Substitutions in a minibinder designed against a YqaI family protein

The target was a YqaI family protein from Bacillaceae.

Target sequence: MPPVENPMVIDALWNDREKHWGTDALGDEIIEGDSIVEIDGETILEDNLEDYLVEHLGARYTLAK

Starting binder sequence: SSALAEALVYYIGRNSSVHRVYSKWLSDRELYEIIDENRDLAMRIVMEEFRKGGSPEAALREAKRKIQQIFRAGVRARILELQAAQ

Here is the predicted structure of the unmutated complex.
């Protein structure tokens, strides 16, 4: 596999940036200025809120039948 | 290059929280199909973000964010389709 496709190298580069603020509840890097949501002491990137609801609060997509 | 953009699309699709979070409703095959279905659009996003002249780190972060939204929408649509079939 080509080296550029190594996920560990890409993740490490992201985590070492100077603007690093923290890590959201889904494991994604937060940088300064990002839009975040705080719930019960946890920090979630706004764009990951749906994933948080599904993974941490048991939400699921369904139909009203 | 287009080969690099394609590699990044699959890397993002395989290593995002979207893949992990929704694996309880969709098989690995179904998750891969969503990546495949959106590959060309996602590749254009990668190439556009890197063309903008920002740092490589900023381009990758922005591309990842946009591509994850596309994959999440595809996952949601697939789950609802399966629910409608029941």
């Amino acid at each position: 596999m080509p080296p550029v496709e190594n996920p560990m190298v890409i993740d490490a580069l992201w985590n070492d940036r100077e603007k690093h603020w923290g890590t959201d509840a889904l494991g994604d890097e937060i940088i300064e200025g990002d839009s975040i949501v705080e719930i019960d002491g946890e920090t979630i990137l706004e764009d990951n809120l749906e994933d948080y609801l599904v993974e941490h609060l048991g939400a699921r997509y369904t139909l009203a039948k | 290059s287009s080969a690099l953009a394609e590699a990044l699309v699959y890397y993002i699709g395989r290593n995002s929280s979207v893949h992990r979070v929704y694996s309880k409703w969709l098989s690995d095959r179904e998750l891969y199909e969503i990546i495949d279905e959106n590959r060309d659009l996602a590749m254009r996003i990668v190439m556009e973000e890197f063309r903008k002249g920002g740092s490589p780190e900023a381009a990758l972060r922005e591309a990842k964010r946009k591509i994850q939204q596309i994959f999440r929408a595809g996952v949601r649509a697939r789950i609802l389709e399966l629910q409608a079939a029941q």

Every structure and outcome described here was predicted by computation, and none was measured.

(1) The binder substitution A7E left the prediction essentially unchanged. Position 7 lay in helix 1, where neither alanine nor glutamate made a lasting contact with the target, which probably explains why the added charge was tolerated. Elsewhere, binder S17 lost its contacts with target L26 and D51, while binder R72 settled against D51. The starting sequence remained the working design.

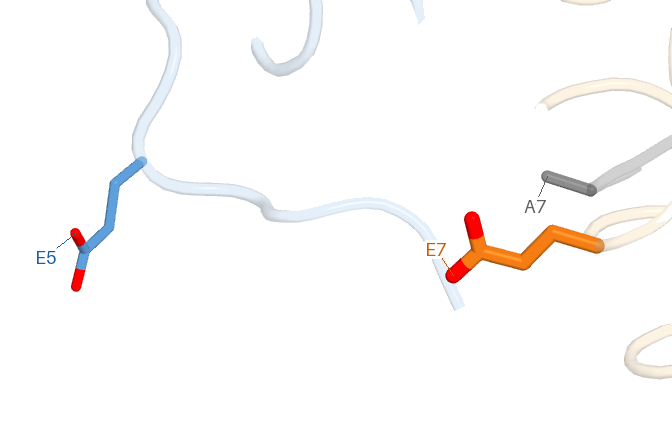
Binder substitution A7E with target E5, showing the old side chain in gray, the new one in orange and the target in blue. In every panel, a dashed line is a polar contact in that particular model; some don't hold up in repeat predictions, and the text doesn't count them.

(2) The variant carrying R20Y and Q68A came out behind in the prediction and was dropped. In helix 2, binder R20 had formed a hydrogen bond to the backbone of target L26 and a salt bridge with target E55, whereas Q68 in helix 4 had only grazed target D28. The variant could not be placed reliably. Loss of the salt bridge, which tyrosine cannot form, was a plausible cause, but the substitutions were not tested separately.

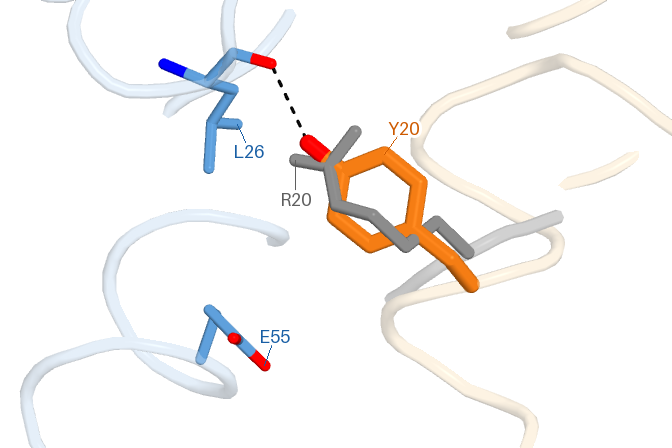
Binder substitution R20Y with target L26 and E55.

(3) Together, R20K and Y22R in helix 2 were predicted to destabilize the complex severely and were not kept. Binder Y22 had donated a hydrogen bond to target D51 and rested against target D51, V54 and Y61. Arginine would replace that aromatic ring with a flexible, charged chain, while lysine at position 20 would keep the charge but offer fewer hydrogen-bonding options. No dependable binding arrangement emerged, and either change could have contributed.

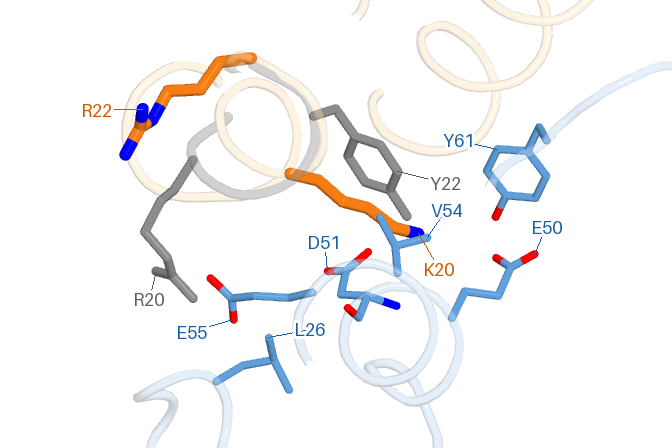
Binder substitutions Y22R and R20K, overlaid on the working design's pose, with target L26, E50, D51, V54, E55 and Y61.

(4) Combining R20M with R61E was predicted to be highly damaging, and the variant was discarded. Binder R61, in helix 4, had lain against target I31 and paired with target D34. The variant's position on the target was uncertain, but methionine could not preserve the salt bridge from binder R20 to target E55, and glutamate would bring a negative charge toward D34. Both changes probably weakened the electrostatic match to this acidic surface.

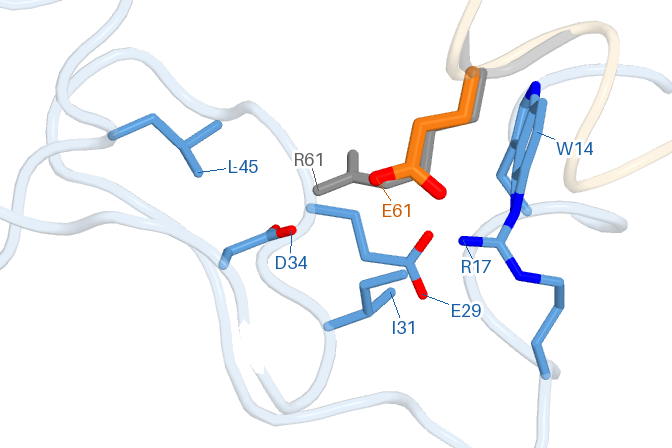
Binder substitution R61E, overlaid on the working design's pose, with target W14, R17, E29, I31, D34 and L45.

(5) With V21N alone, the binder came out far behind in the prediction, so valine was retained. This helix 2 residue had nestled among target D51, V54 and E55. Asparagine is similar in size but polar, and burying its amide without suitable partners is costly. The result suggested a need for a nonpolar side chain here, although the variant gave no trustworthy complex to inspect.

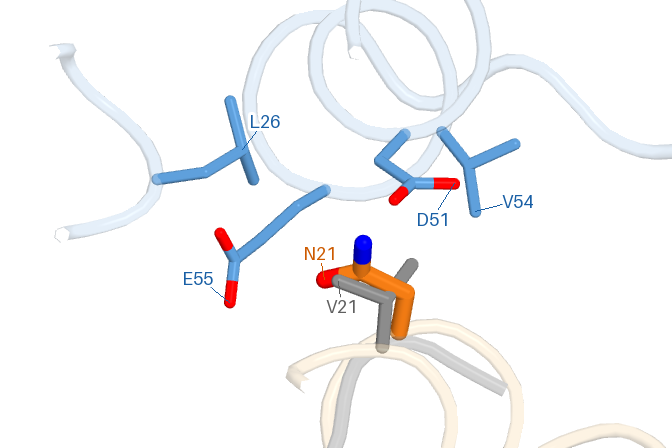
Binder substitution V21N, overlaid on the working design's pose, with target L26, D51, V54 and E55.

(6) R20N and L80V were jointly predicted to destabilize the complex, and the working design stayed as it was. Binder L80, late in helix 4, had leaned on target Y61 and T62. The shorter valine might have reached them less well, and neutral asparagine at position 20 could not form a salt bridge with target E55. With the binding geometry unresolved, both explanations remained tentative.

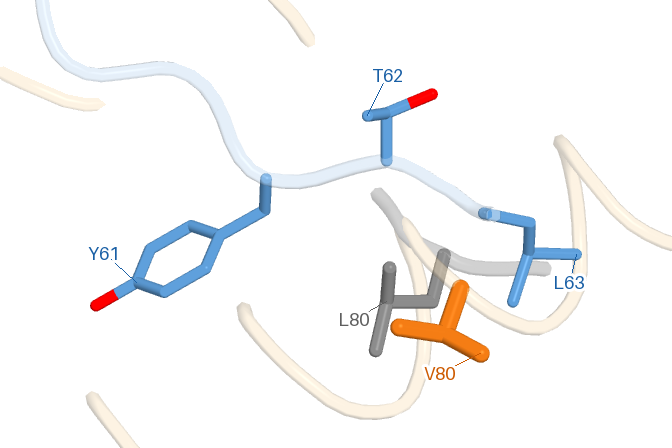
Binder substitution L80V with target Y61, T62 and L63.

(7) The pair Y11F and S17V was predicted to be tolerated, with no gain, and was not adopted. Position 11 in helix 1 had no persistent target contact with either ring. In helix 2, binder S17 had touched target L26 and hydrogen-bonded to target D51, whereas valine simply lay against both. The serine's hydrogen bond therefore appeared dispensable, or replaceable by close packing.

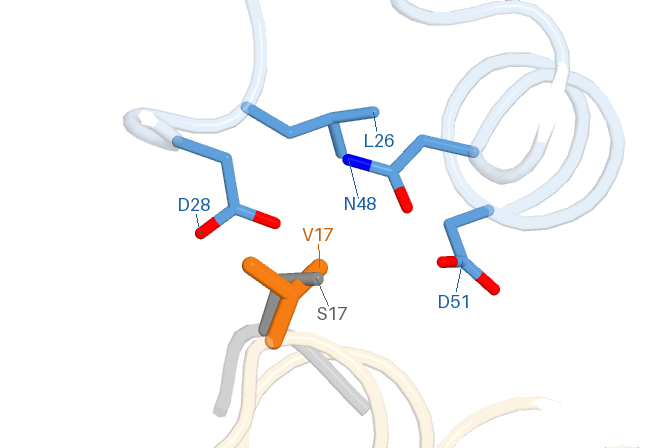
Binder substitution S17V with target L26, D28, N48 and D51.

(8) A variant with S17T and I79T came out level with the working design and was set aside. Binder T17 kept the contact with target L26 but lacked the hydrogen bond to target D51. In helix 4, T79 met target Y61 as isoleucine had, while binder R72 shifted its packing from target E50 to D51. Both substituted positions seemed able to accept a small, branched polar residue.

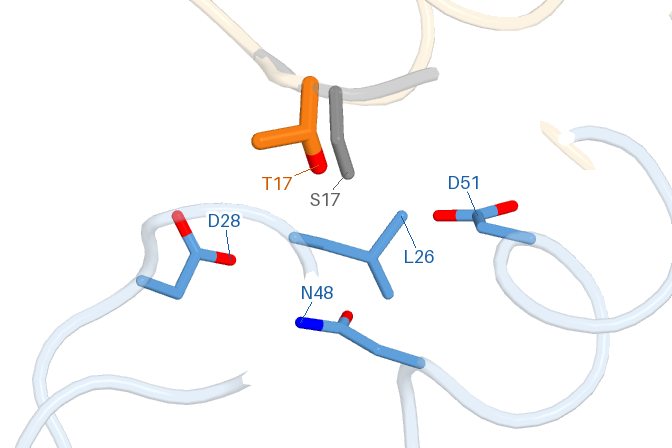
Binder substitution S17T with target L26, D28, N48 and D51.

(9) Introducing A58L and L80R into helix 4 was predicted to be damaging, and neither was carried forward. Binder A58 had made no regular contact with the target, whereas L80 had covered target Y61 and T62. A charged arginine may have suited that patch poorly. However, the variant adopted no well-defined position on the target, and an effect of the bulkier residue at 58 could not be excluded.

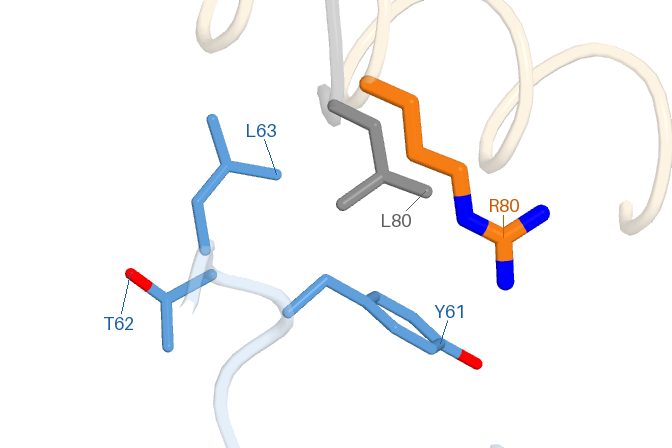
Binder substitution L80R with target Y61, T62 and L63.

(10) W25Q and Q69N were together predicted to stabilize the complex, and this variant became the working design. In helix 2, binder W25 had contacted target V54 and R60, of which glutamine retained only R60. In helix 4, the hydrogen bond from binder Q69 to target D47 gave way to a glancing contact from the shorter asparagine. These diminished contacts did not explain the gain, although a smaller polar residue may have been easier to accommodate beside the charged R60.

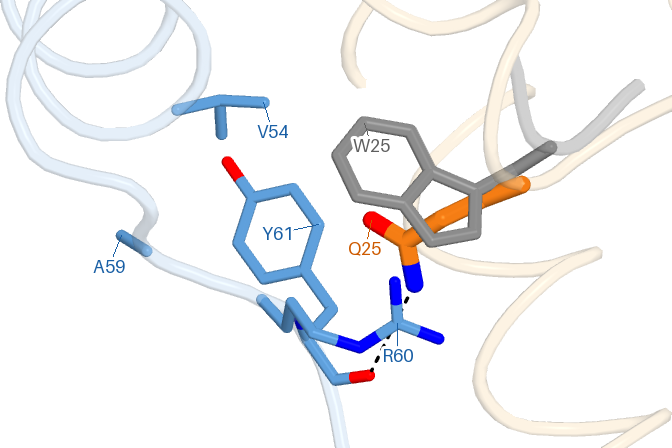
Binder substitution W25Q with target V54, A59, R60 and Y61.

(11) R76L with Q86M made no appreciable difference to the prediction and was not taken up. Leucine at position 76 in helix 4 gave up a salt bridge with target E50 but stayed against target Y61, and the binder's last residue brushed target K65 in either form. Binder N69 gained a hydrogen bond to target D47, while binder Y22, Q25 and R65 each lost some packing. The E50 salt bridge thus seemed nonessential, though gains and losses may have offset each other.

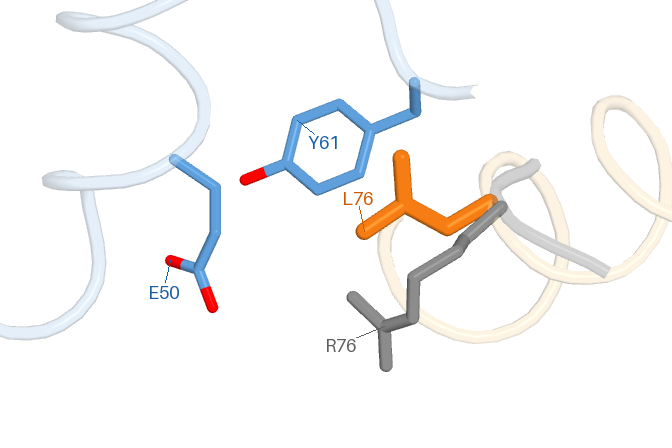
Binder substitution R76L with target E50 and Y61.

(12) The helix 4 substitutions R65K and R72K came out behind in the prediction, so both arginines stayed. Binder K65 still paired with target D47 but no longer lay against it. Binder K72 preserved the salt bridge with target D51 and the hydrogen bond to the D47 backbone, yet lost a hydrogen bond to target N48 and contact with target E50. Charge alone was apparently insufficient at one or both positions, perhaps because arginine's broad guanidinium group can engage several partners at once.

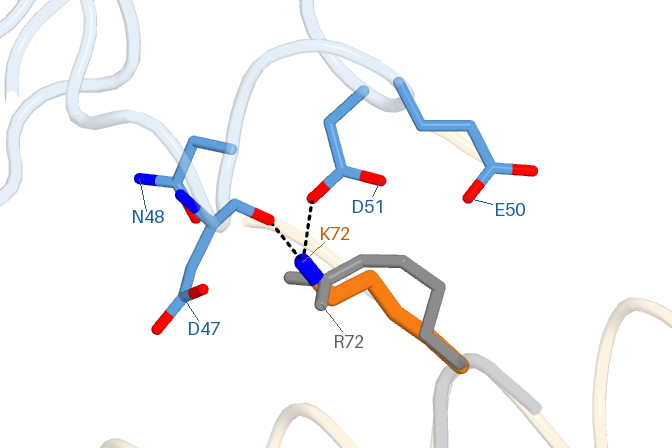
Binder substitution R72K with target D47, N48, E50 and D51.

(13) Q68K and Q83I, both in helix 4, were predicted to be advantageous and entered the working design. Where binder Q68 had only skimmed target D28 and N48, lysine formed a salt bridge with the first and a hydrogen bond to the second. Isoleucine at 83 exchanged a hydrogen bond to target T62 for nonpolar contact with it and remained against target L63. Either change could have supplied the benefit, which came despite binder E57 approaching the like-charged target E29.

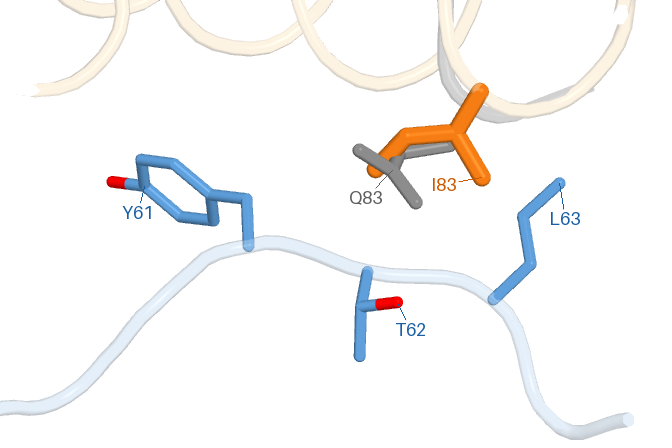
Binder substitution Q83I with target Y61, T62 and L63.

(14) Adding L31F in helix 3 and E62R in helix 4 put the variant ahead in the prediction, and both were kept. Neither position engaged the target consistently before or after, so the effect was presumably indirect, perhaps through internal packing or a more positive overall charge. Binder Q25 gained a hydrogen bond to the backbone of target Y61. Binder R65 left target D47, forming instead a salt bridge with target D34 and a hydrogen bond to the backbone of target E29.

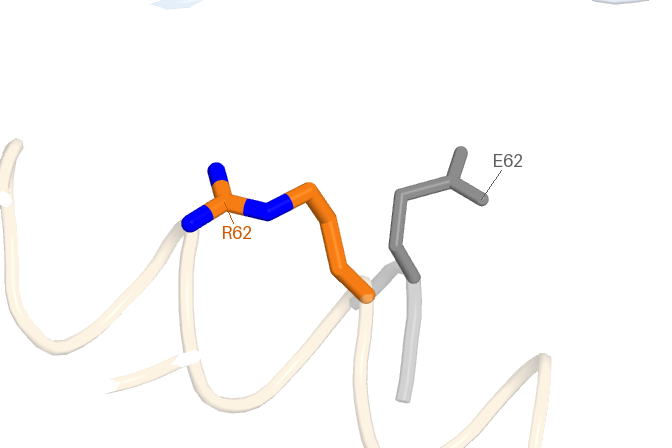
Binder substitution E62R, with no target residue near enough to be drawn.

(15) Q25W and I83Q, which restored the starting residues at both positions, were predicted to destabilize the complex and were rejected. Tryptophan regained contact with target V54 but lost the hydrogen bond to the backbone of target Y61. Glutamine at 83 again hydrogen-bonded to target T62 instead of packing against it, and binder K68 lost a salt bridge it had by then formed with target D51. The result supported Q25 and I83 as a pair without showing which mattered more.

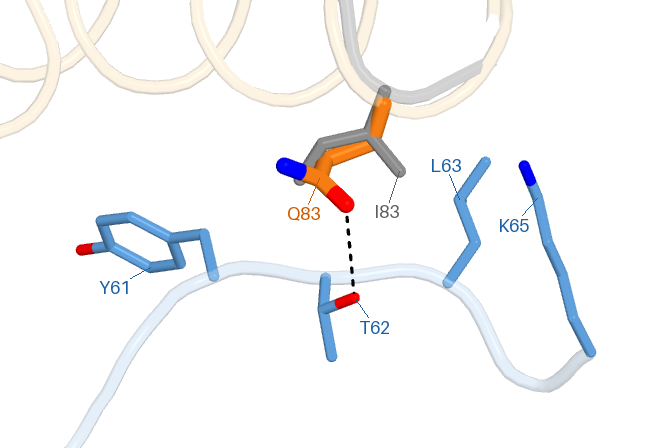
Binder substitution I83Q with target Y61, T62, L63 and K65.

(16) The single substitution V75I was predicted to stabilize the complex and joined the working design. Neither residue at this helix 4 position made sustained contact with the target, so the contacts offered no explanation. The extra methylene group may have filled space within the binder and steadied the helix that presented R72, R76 and I79.

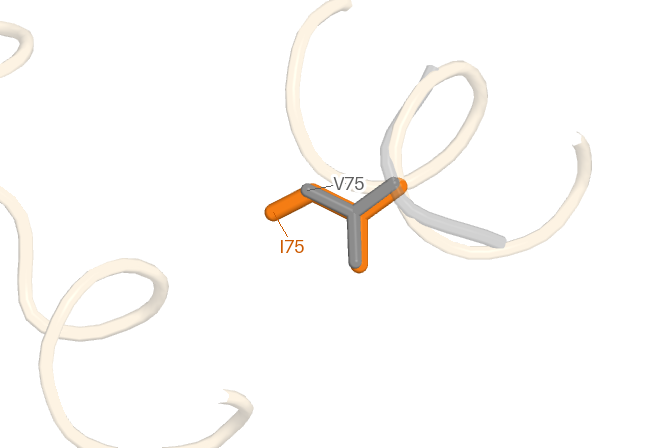
Binder substitution V75I, with no target residue within drawing range.

(17) The combination of E57K and N69A in helix 4 came out behind in the prediction and was abandoned. Binder E57 had no stable partner on the target, and lysine made only marginal contact with target E29. Alanine removed the hydrogen bond that N69 made to target D47 in the working design, and binder R72 also lost its bond to target N48. These polar losses were a plausible cause, although neither substitution was isolated.

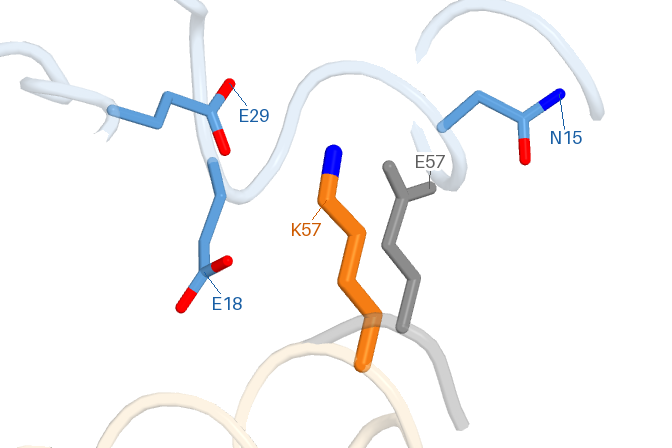
Binder substitution E57K with target N15, E18 and E29.

(18) I34V was predicted to be neutral, and the working design was left unchanged. This helix 3 position did not steadily touch the target with either side chain. The binder apparently absorbed the small loss of nonpolar volume without disturbing its interface.

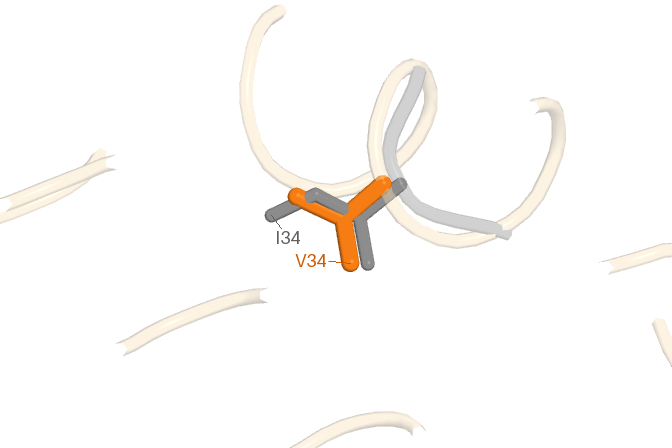
Binder substitution I34V, with no target residue close enough to appear.

(19) S17K in helix 2 and P56F in helix 4 were together predicted to be strongly damaging and were not retained. Binder S17 had been only lightly in touch with target L26, D28 and D51, whereas lysine lay along target L26 and G27 and paired with D28. Elsewhere, binder K68 lost its salt bridge with target D51, and binder N69 and R72 lost their hydrogen bonds to target D47 and N48, respectively. The new lysine may have disturbed this network. Alternatively, replacing proline may have altered the fold, although position 56 had no lasting target contact in either form.

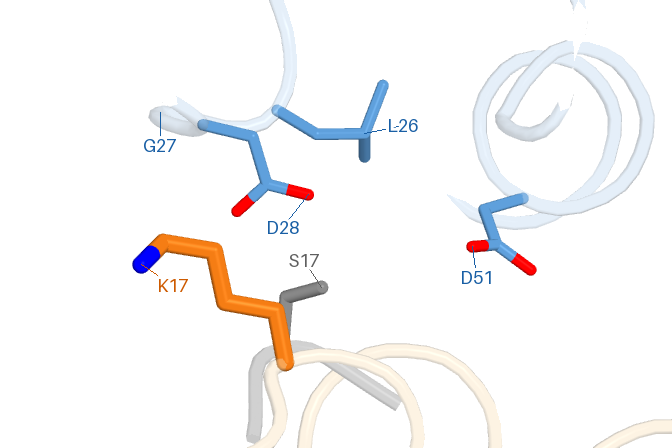
Binder substitution S17K with target L26, G27, D28 and D51.

The best design was variant 16, which carried W25Q, L31F, E62R, Q68K, Q69N, V75I and Q83I. It came out far ahead of the starting binder in the prediction, and its interface was modelled with confidence.

Final binder sequence: SSALAEALVYYIGRNSSVHRVYSKQLSDREFYEIIDENRDLAMRIVMEEFRKGGSPEAALRRAKRKIKNIFRAGIRARILELIAAQ

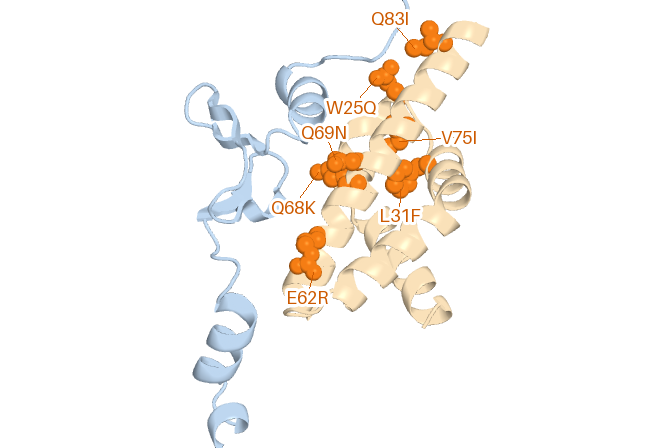
The final complex, with the target in pale blue, the binder in pale orange and the side chains that differ from the start as orange spheres.

Overall, the predictions favored a binder that met the target's acidic surface with basic side chains from helices 2 and 4. In the final model, binder R20 paired with target E55, R61 with target E18, R65 with target D34, K68 with target D28 and D51, and R72 with target D51. Binder K68, N69 and R72 also supplied hydrogen bonds around target D47 and N48. Arginine was preferred to lysine when positions 65 and 72 were changed together.

The favored design also placed nonpolar V21 and aromatic Y22 against target V54, polar Q25 beside target R60, and aliphatic I79, L80 and I83 along target Y61 to L63. The evidence was clearest for V21, which was tested alone. Binder positions 76 and 79 tolerated leucine and threonine, respectively, and position 17 tolerated valine or threonine. Gains also arose without direct target contact, from V75I and from L31F with E62R.

The predictions argued against a polar amide at binder position 21. Less certainly, because these changes came in pairs, they argued against replacing R20 or Y22, reversing the charge at 61, removing the hydrogen bond at 69, shortening or charging L80, and combining lysine at 17 with phenylalanine at 56.